The target is large ribosomal subunit protein bL21 from Planctomycetota, possibly a single domain of it.

Target sequence: MYAVIDDRGHQYKVAQGDRFDVQLMDLADGQDRIEFNRILLVGDTGSAPKVGTPVVAGAKVTAKILERLKGDKITIQKFRRRKNYRRKTGHRQQYLRLEVESITG

Starting nanobody, numbered sequentially along its chain: QVQLVESGGGVVQPGRSLRLSCAASGSTYSLLYEGWYRQAPGKQRELVASILPKFDMPNYADSVKGRFTISRDNSKNTMYLQMNSLKPEDTAVYYCYAKYLYYPSEDDIEGLQYWGQGTQVTVSS

Backbone model:
């Protein structure tokens, strides 16, 4: 059994125990789980999936928060050896690594 | 609007092959799910094969597993069903189906679904 999650315009195909990374979000102190309610599809191998209109009513994915990650993006300034030069600062996108605990659907 | 057009159906002898095509036109929407369904006379429409194109994840009904192959050519926006070792039980009208996502606003999402008109496949001596 698997589900396709829509989280902030990104889709993730997941099954129980799968790990996936999503963009950082605000969490309450001590929060260790996230519920995803925008479930686009729930399926099993060999059978027709439940295809949402746009979401599958009553479907939910609960995931445990494993860790916070930083991305590898760096903005590189020119490779010229001139003084009197401003640097651009890069921004690293931050992620949450999740593990699927349950799929209801 | 999206329009789906099937082709490649026909009458063939058992053991032969056919390839169905489903060409999609007019879409700028995000494709979530597409597949082939079939309906024999007096029976309910049933899944034959499907794919989640973003994840390259095919799925087959048990009755066709190992004989049929679903594929997609993204440059032609066309889905295919290769049907090998055809049996009389495969006789049906075959329909393509596609589900798209559309985001009318930042907090809203819509699912748009389309069916083709169907193409007849007949397997008989």
């Amino acid at each position: 059994m698997y589900a396709v999650i829509d989280d902030r315009g990104h889709q993730y195909k997941v099954a129980q125990g799968d790990r996936f990374d999503v963009q950082l979000m605000d969490l309450a102190d001590g929060q260790d789980r996230i519920e995803f309610n925008r479930i686009l599809l729930v399926g099993d191998t060999g059978s027709a999936p439940k295809v949402g209109t746009p979401v599958v009513a009553g479907a939910k994915v609960t995931a445990k928060i494993l860790e916070r990650l930083k991305g590898d993006k760096i903005t590189i300034q020119k490779f010229r050896r001139r003084k009197n030069y401003r640097r651009k600062t890069g921004h690293r996108q931050q992620y949450l690594r999740l593990e699927v605990e349950s799929i209801t659907g | 609007q999206v329009q789906l057009v099937e082709s490649g159906g026909g009458v063939v002898q058992p053991g032969r092959s056919l390839r169905l095509s489903c060409a999609a036109s007019g879409s700028t929407y995000s494709l979530l799910y597409e597949g082939w369904y079939r309906q024999a006379p007096g029976k309910q429409r049933e899944l034959v094969a499907s794919i989640l194109p973003k994840f390259d994840m095919p799925n087959y009904a048990d009755s066709v597993k190992g004989r049929f192959t679903i594929s997609r050519d993204n440059s032609k926006n066309t889905m295919y069903l290769q049907m090998n070792s055809l049996k009389p039980e495969d006789t049906a009208v075959y329909y393509c189906y596609a589900k798209y996502l559309y985001y009318p606003s930042e907090d809203d999402i819509e699912g748009l679904q389309y069916w083709g008109q169907g193409t007849q496949v007949t397997v008989s001596s």

All structures and outcomes here are computed predictions, untested by experiment.

Problem: What happens with Phe55→Gln in the binder's CDR2?

Solution: The variant scores below the starting design. Phe55 lies across the target's strand residues Val4, Gln11, Tyr12 and Lys13, whereas glutamine keeps only Lys13. A flexible polar side chain probably cannot cover this surface as a flat ring does.

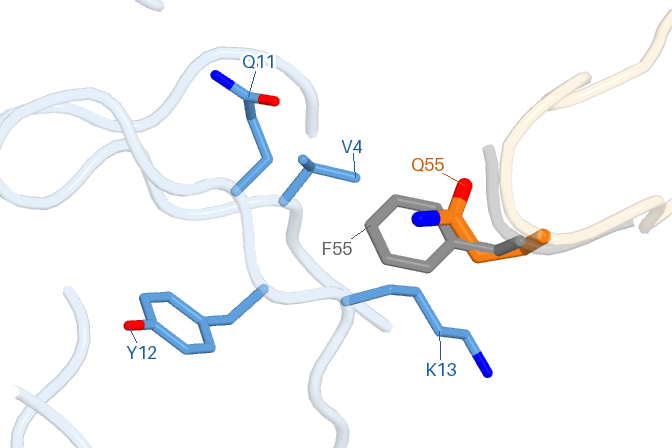
Phe55→Gln beside target Val4, Gln11, Tyr12 and Lys13, with the old side chain gray, the new one orange and target residues blue. Each close-up shows one of several predicted models, with close polar atoms joined by dashes; the text goes by what most predictions agree on, which may be fewer bonds.

Problem: How does Ile109→Val in CDR3 fare?

Solution: It scores about level with the start and is not kept. The shorter valine retains target Arg38 and Pro54 but loses Asp6. Meanwhile, the backbone of binder Asp107 gains a hydrogen bond to Arg38, perhaps offsetting the loss.

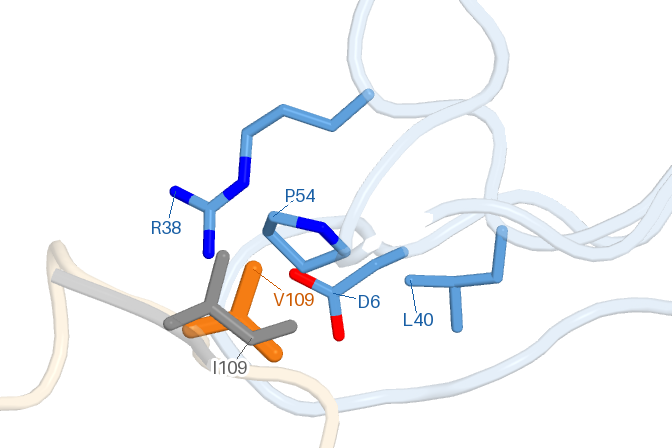
Ile109→Val with target Asp6, Arg38, Leu40 and Pro54.

Problem: What about Ile109→Leu?

Solution: This variant scores above the start and becomes the best design so far. Leucine meets the same target residues, Asp6, Arg38 and Pro54, so the contacts alone do not explain the gain. Branching farther from the backbone may give a better fit.

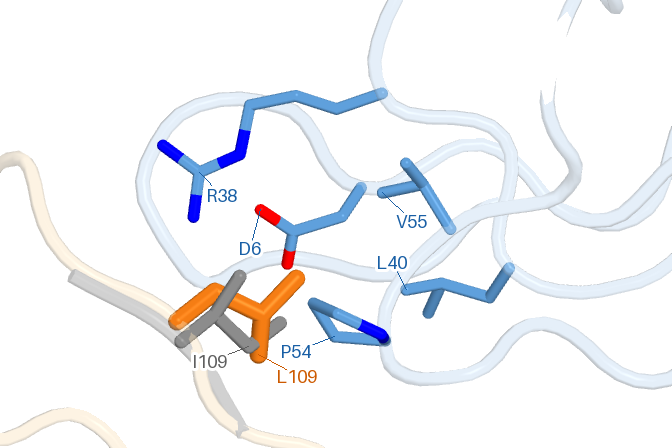
Ile109→Leu with target Asp6, Arg38, Leu40, Pro54 and Val55.

Problem: What comes of Tyr33→Phe in CDR1 with Glu106→Gln, Asp108→Arg and Leu109→Val in CDR3?

Solution: The combination scores below the best design so far. Phe33 preserves the tyrosine's contacts with target Leu41, Pro49 and Val51, while binder positions 106 and 108 stay peripheral. Val109 trades target Asp6 and Arg38 for Leu40. Giving up leucine plausibly contributes, although no mutation is isolated.

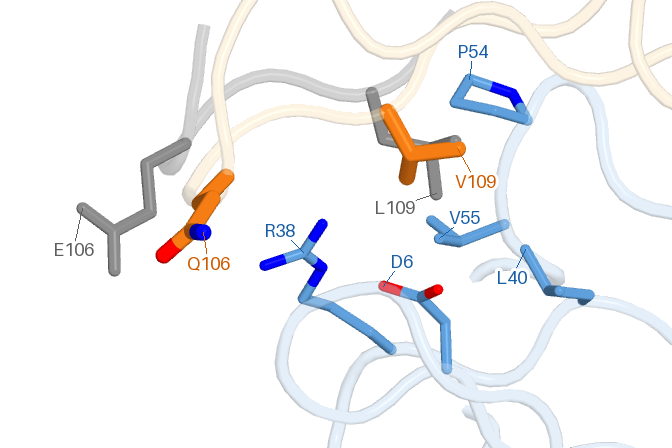
Leu109→Val and Glu106→Gln with target Asp6, Arg38, Leu40, Pro54 and Val55.

Problem: How do Met57→Ser in CDR2 and Leu112→Tyr in CDR3 do together?

Solution: They score above the best design so far, and both are carried forward. Met57 rests against target Tyr2 and Lys13. Serine gives up Tyr2 but hydrogen-bonds to Lys13, which binder Leu52 now also touches. Position 112 makes no lasting target contact with either side chain. The hydrogen bond is a plausible explanation, though the mutations are not tested separately.

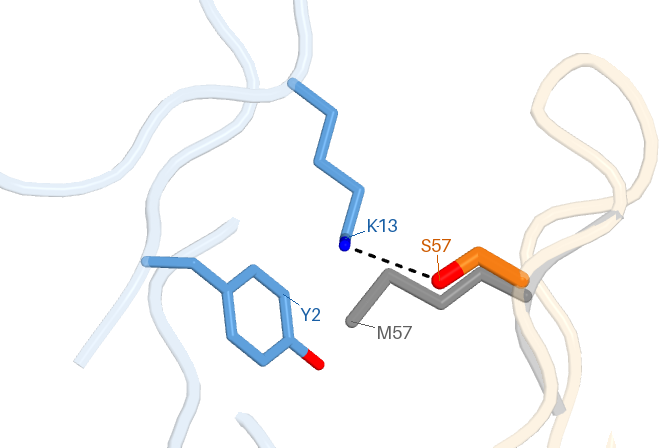
Met57→Ser with target Tyr2 and Lys13.

Problem: What follows from Phe55→Val and Asn59→Tyr, both in CDR2?

Solution: The variant scores far below the best design so far. Val55 touches only target Tyr2, abandoning the ring's patch. Tyr59 lies along the target's Gly46–Ala48 loop but lacks asparagine's hydrogen bonds to the Gly46 and Ser47 backbone. Binder Tyr33 and Leu52 lose contacts too. Either mutation could be responsible.

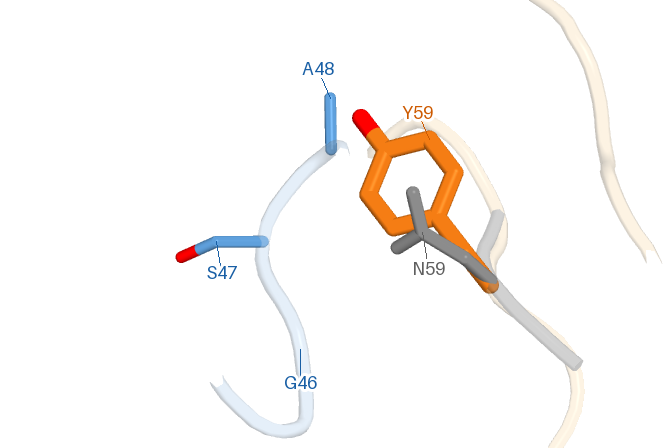
Asn59→Tyr with target Gly46, Ser47 and Ala48, the old binder laid onto the new pose.

Problem: What does Leu32→Phe do in CDR1?

Solution: It scores about the same as the best design so far, which stays. Leucine touches target Leu40, and the larger ring also reaches Val4, Gln11 and Leu41. However, binder Lys54 loses its hydrogen bond to Gln11, possibly canceling the benefit of that extra packing.

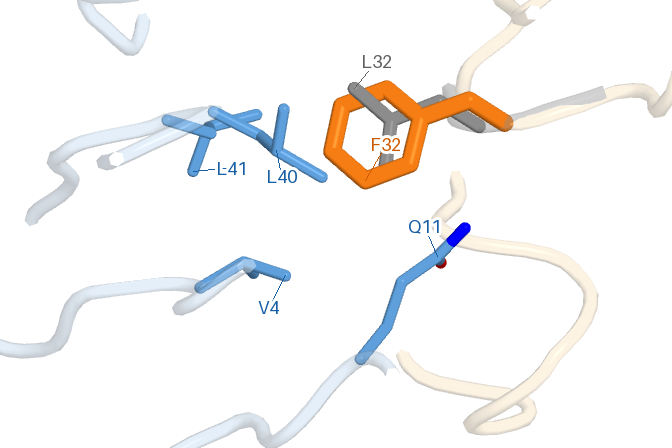
Leu32→Phe with target Val4, Gln11, Leu40 and Leu41.

Problem: How does Phe55→Tyr in CDR2 fare alongside Tyr97→Lys in CDR3?

Solution: The pair scores far below the best design so far. No reliable pose emerges, so the new contacts are unknown. The added hydroxyl may not fit where Phe55 sits, or replacing Tyr97, which only grazes target Val51, may unsettle the nanobody itself.

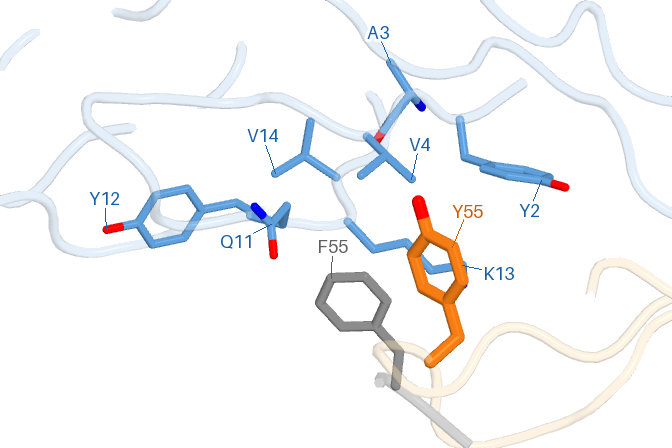
Phe55→Tyr laid onto the earlier design's pose, near target Val4, Gln11, Tyr12 and Lys13.

Problem: What is the effect of Lys99→Arg and Glu106→Asp in CDR3?

Solution: The variant scores roughly even with the best design so far and is set aside. Arginine keeps lysine's contact with target Val51 and its hydrogen bond to the Gly52 backbone, adding Thr53. Asp106 loses only faint contacts with target Arg8 and Arg38. Both mutations conserve charge, which may be why little changes.

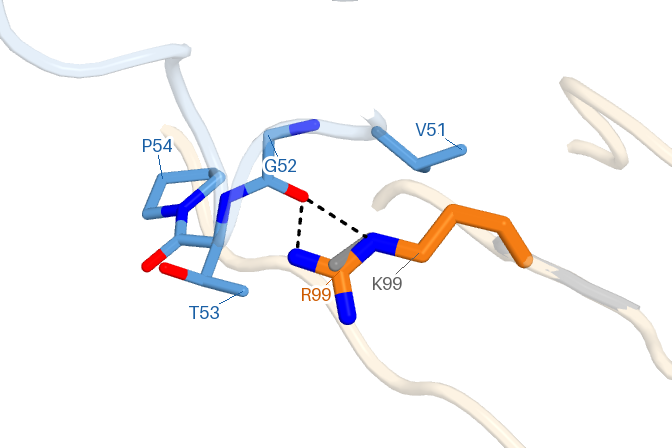
Lys99→Arg with target Val51, Gly52, Thr53 and Pro54.

Problem: What about Leu32→Phe in CDR1, Leu52→Ile in CDR2, and Lys99→Val and Glu106→Pro in CDR3?

Solution: This variant scores above the best design so far, and all its mutations are kept. Phe32 spans target Val4, Gln11, Leu40, Leu41 and now Val51. Ile52 shifts from target Val4 and Lys13 to Leu41. Val99 gives up the hydrogen bond to target Gly52 but touches Val51 and Thr53, the latter also met by binder Gln113. Pro106 remains peripheral, and binder Lys54 again loses its hydrogen bond. Since Phe32 alone makes little difference, the gain may come from the other mutations or from these nonpolar side chains fitting together.

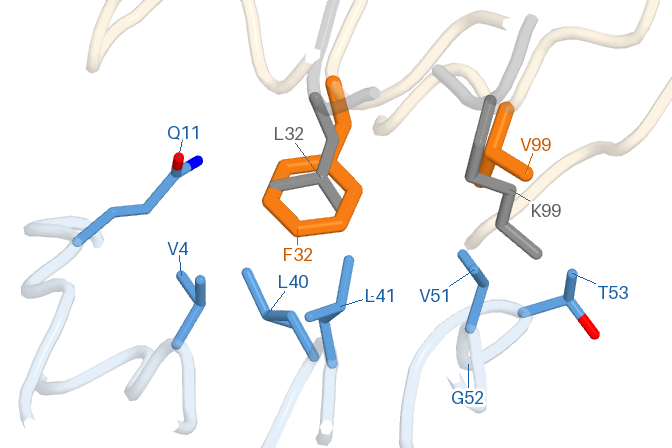
Leu32→Phe and Lys99→Val with target Val4, Gln11, Leu40, Leu41, Val51, Gly52 and Thr53.

Problem: How do Lys54→Ser in CDR2 and Pro106→Gln in CDR3 compare?

Solution: They score on a par with the best design so far and are not adopted. Serine only brushes target Gln11, against which lysine rests, while Gln106 gains a hydrogen bond to the target's Arg8 backbone. These effects may balance, or both may be minor.

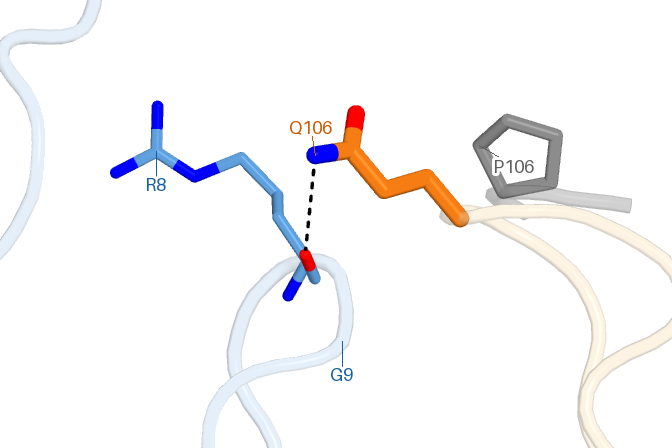
Pro106→Gln with target Arg8 and Gly9.

Problem: What results from Phe32→Leu in CDR1, Ser57→Thr and Asn59→Ser in CDR2, and Glu110→Arg in CDR3?

Solution: The variant scores below the best design so far. Leu32 retains only target Leu40, and Ser59 loses the hydrogen bonds to the Gly46 and Ser47 backbone, probably being too short. Thr57 preserves the bond to target Lys13 and adds Tyr2, while position 110 still just skims Pro54. The losses at 32 and 59 are the likelier causes.

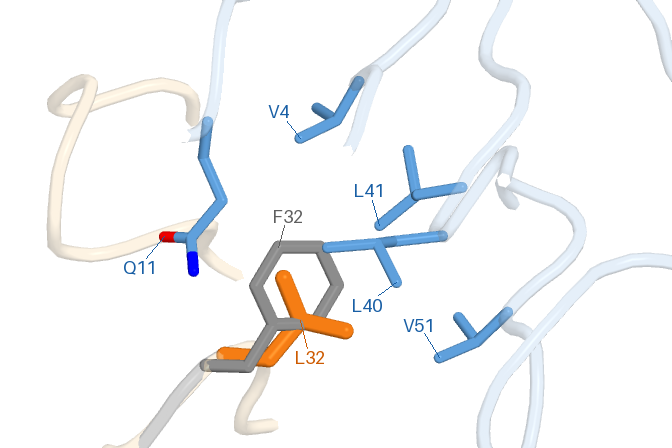
Phe32→Leu with target Val4, Gln11, Leu40, Leu41 and Val51.

Problem: What happens when Phe55→Ser in CDR2 joins Leu101→Gly, Asp107→Ser and Gln113→Val in CDR3?

Solution: This set scores far below the best design so far. The binder takes a different pose, with Ser55 and Ser107 off the target and Gly101 grazing target Lys13. Val113 leaves target Thr53 for Val4, Leu40 and Leu41, and its backbone hydrogen-bonds to Gln11. These new contacts apparently cannot replace the original arrangement.

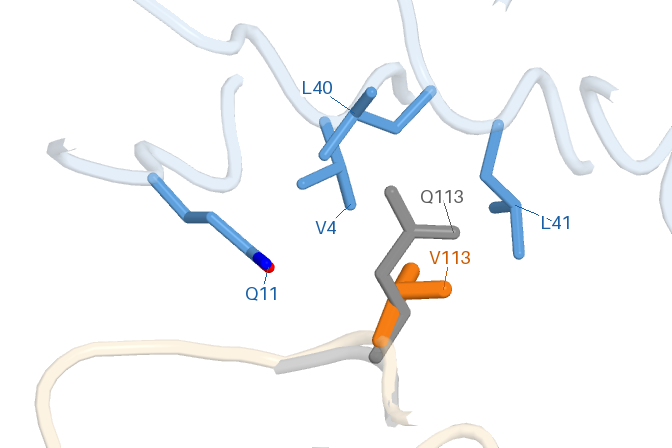
Gln113→Val with target Val4, Gln11, Leu40 and Leu41, the old binder laid onto the new pose.

Problem: How does Ile52→Pro in CDR2 fare?

Solution: It scores far below the best design so far. Proline loses target Leu41, binder Phe32 loses Gln11, and binder Asn59 loses its hydrogen bonds to the target loop. Proline restricts the backbone and has no amide hydrogen, so it may distort CDR2 as well as removing a contact.

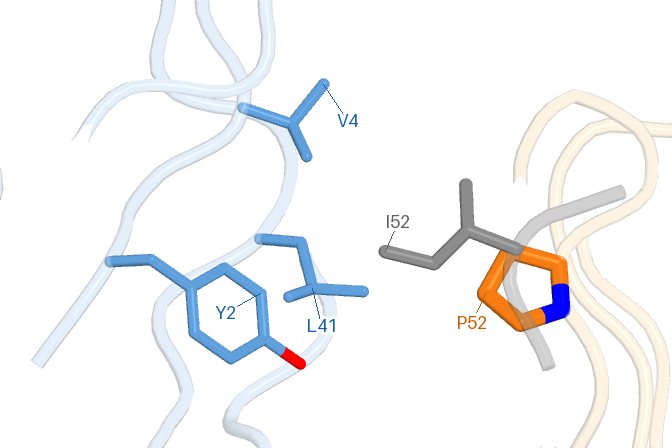
Ile52→Pro with target Tyr2, Val4 and Leu41.

Problem: What do Phe32→Leu in CDR1 and Tyr103→Asp in CDR3 bring?

Solution: The pair scores below the best design so far. Leu32 again touches only target Leu40, although binder Lys54 regains its hydrogen bond to Gln11. Asp103 loses tyrosine's hydrogen bond to target Asp6 and may be repelled by its like charge. Binder Val99 and Leu109 also shed contacts. Both mutations could contribute.

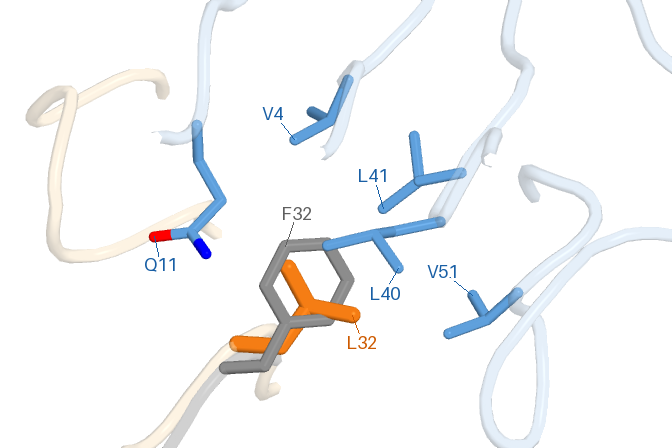
Phe32→Leu with target Val4, Gln11, Leu40, Leu41 and Val51.

Problem: What about Phe55→Ile and Ser57→Ala in CDR2 with Tyr103→Leu and Glu110→Leu in CDR3?

Solution: The variant scores far below the best design so far. Ile55 keeps only target Lys13. Ala57 and Leu103 lack the hydroxyls that bond to target Lys13 and Asp6, and Leu110 remains marginal. Binder Asp56 gains a salt bridge to Lys13, but that seems too little to offset the lost ring contacts and hydrogen bonds.

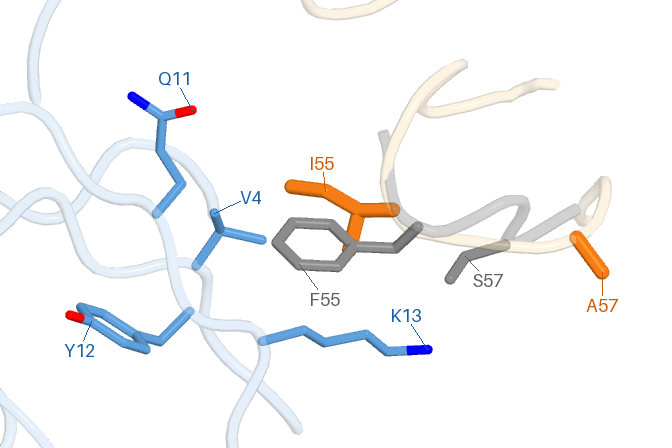
Phe55→Ile and Ser57→Ala with target Val4, Gln11, Tyr12 and Lys13.

Problem: What does Ile52→Phe do in CDR2?

Solution: It scores far below the best design so far. The ring keeps target Leu41 and adds Tyr2, Val4 and Lys13, yet binder Phe32, Tyr33 and Val99 lose target Gln11, Val51 and Thr53, respectively. The extra bulk probably pushes the rest of the interface out of place.

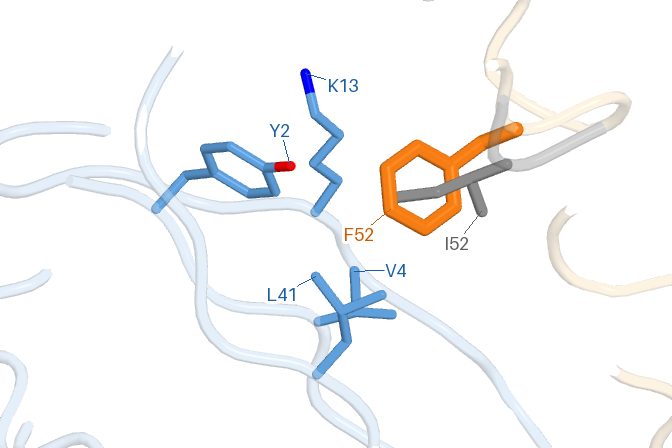
Ile52→Phe with target Tyr2, Val4, Lys13 and Leu41.

The best design overall carries Leu32→Phe, Leu52→Ile, Met57→Ser, Lys99→Val, Glu106→Pro, Ile109→Leu and Leu112→Tyr. It scores far above the start, and its interface is predicted with confidence.

Final sequence: QVQLVESGGGVVQPGRSLRLSCAASGSTYSLFYEGWYRQAPGKQRELVASIIPKFDSPNYADSVKGRFTISRDNSKNTMYLQMNSLKPEDTAVYYCYAVYLYYPSPDDLEGYQYWGQGTQVTVSS

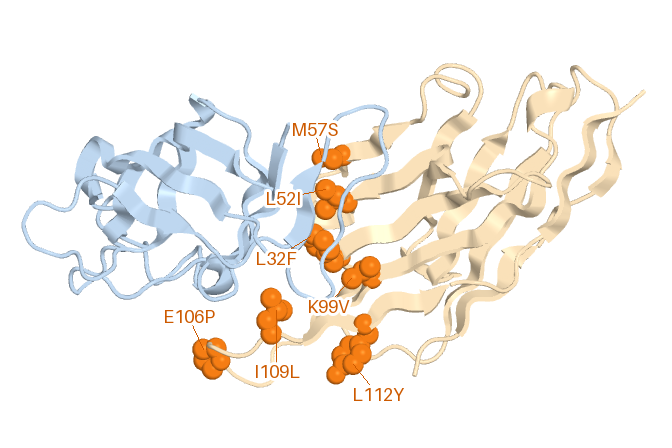
The final complex, with the target pale blue, the binder pale orange and side chains that differ from the start as orange spheres.

Against this target, the predictions favor phenylalanine at binder position 55, covering target Val4, Gln11, Tyr12 and Lys13. Every variant replacing it scores lower, though only glutamine is tried alone. Around target Leu40, Leu41 and Val51, they favor the binder's Phe32, Tyr33, Ile52 and Val99 as a group. At 109, leucine is preferred over isoleucine or valine.

The favored designs also supply polar partners: a small hydroxyl side chain at 57 for target Lys13, Asn59 for the Gly46 and Ser47 backbone, and Tyr103 for Asp6. Evidence for these comes only from combined mutations. Positions 54 and 106 appear more tolerant. The predictions argue against proline or phenylalanine at 52, and against enlarging one side chain's footprint at the expense of its neighbors' contacts.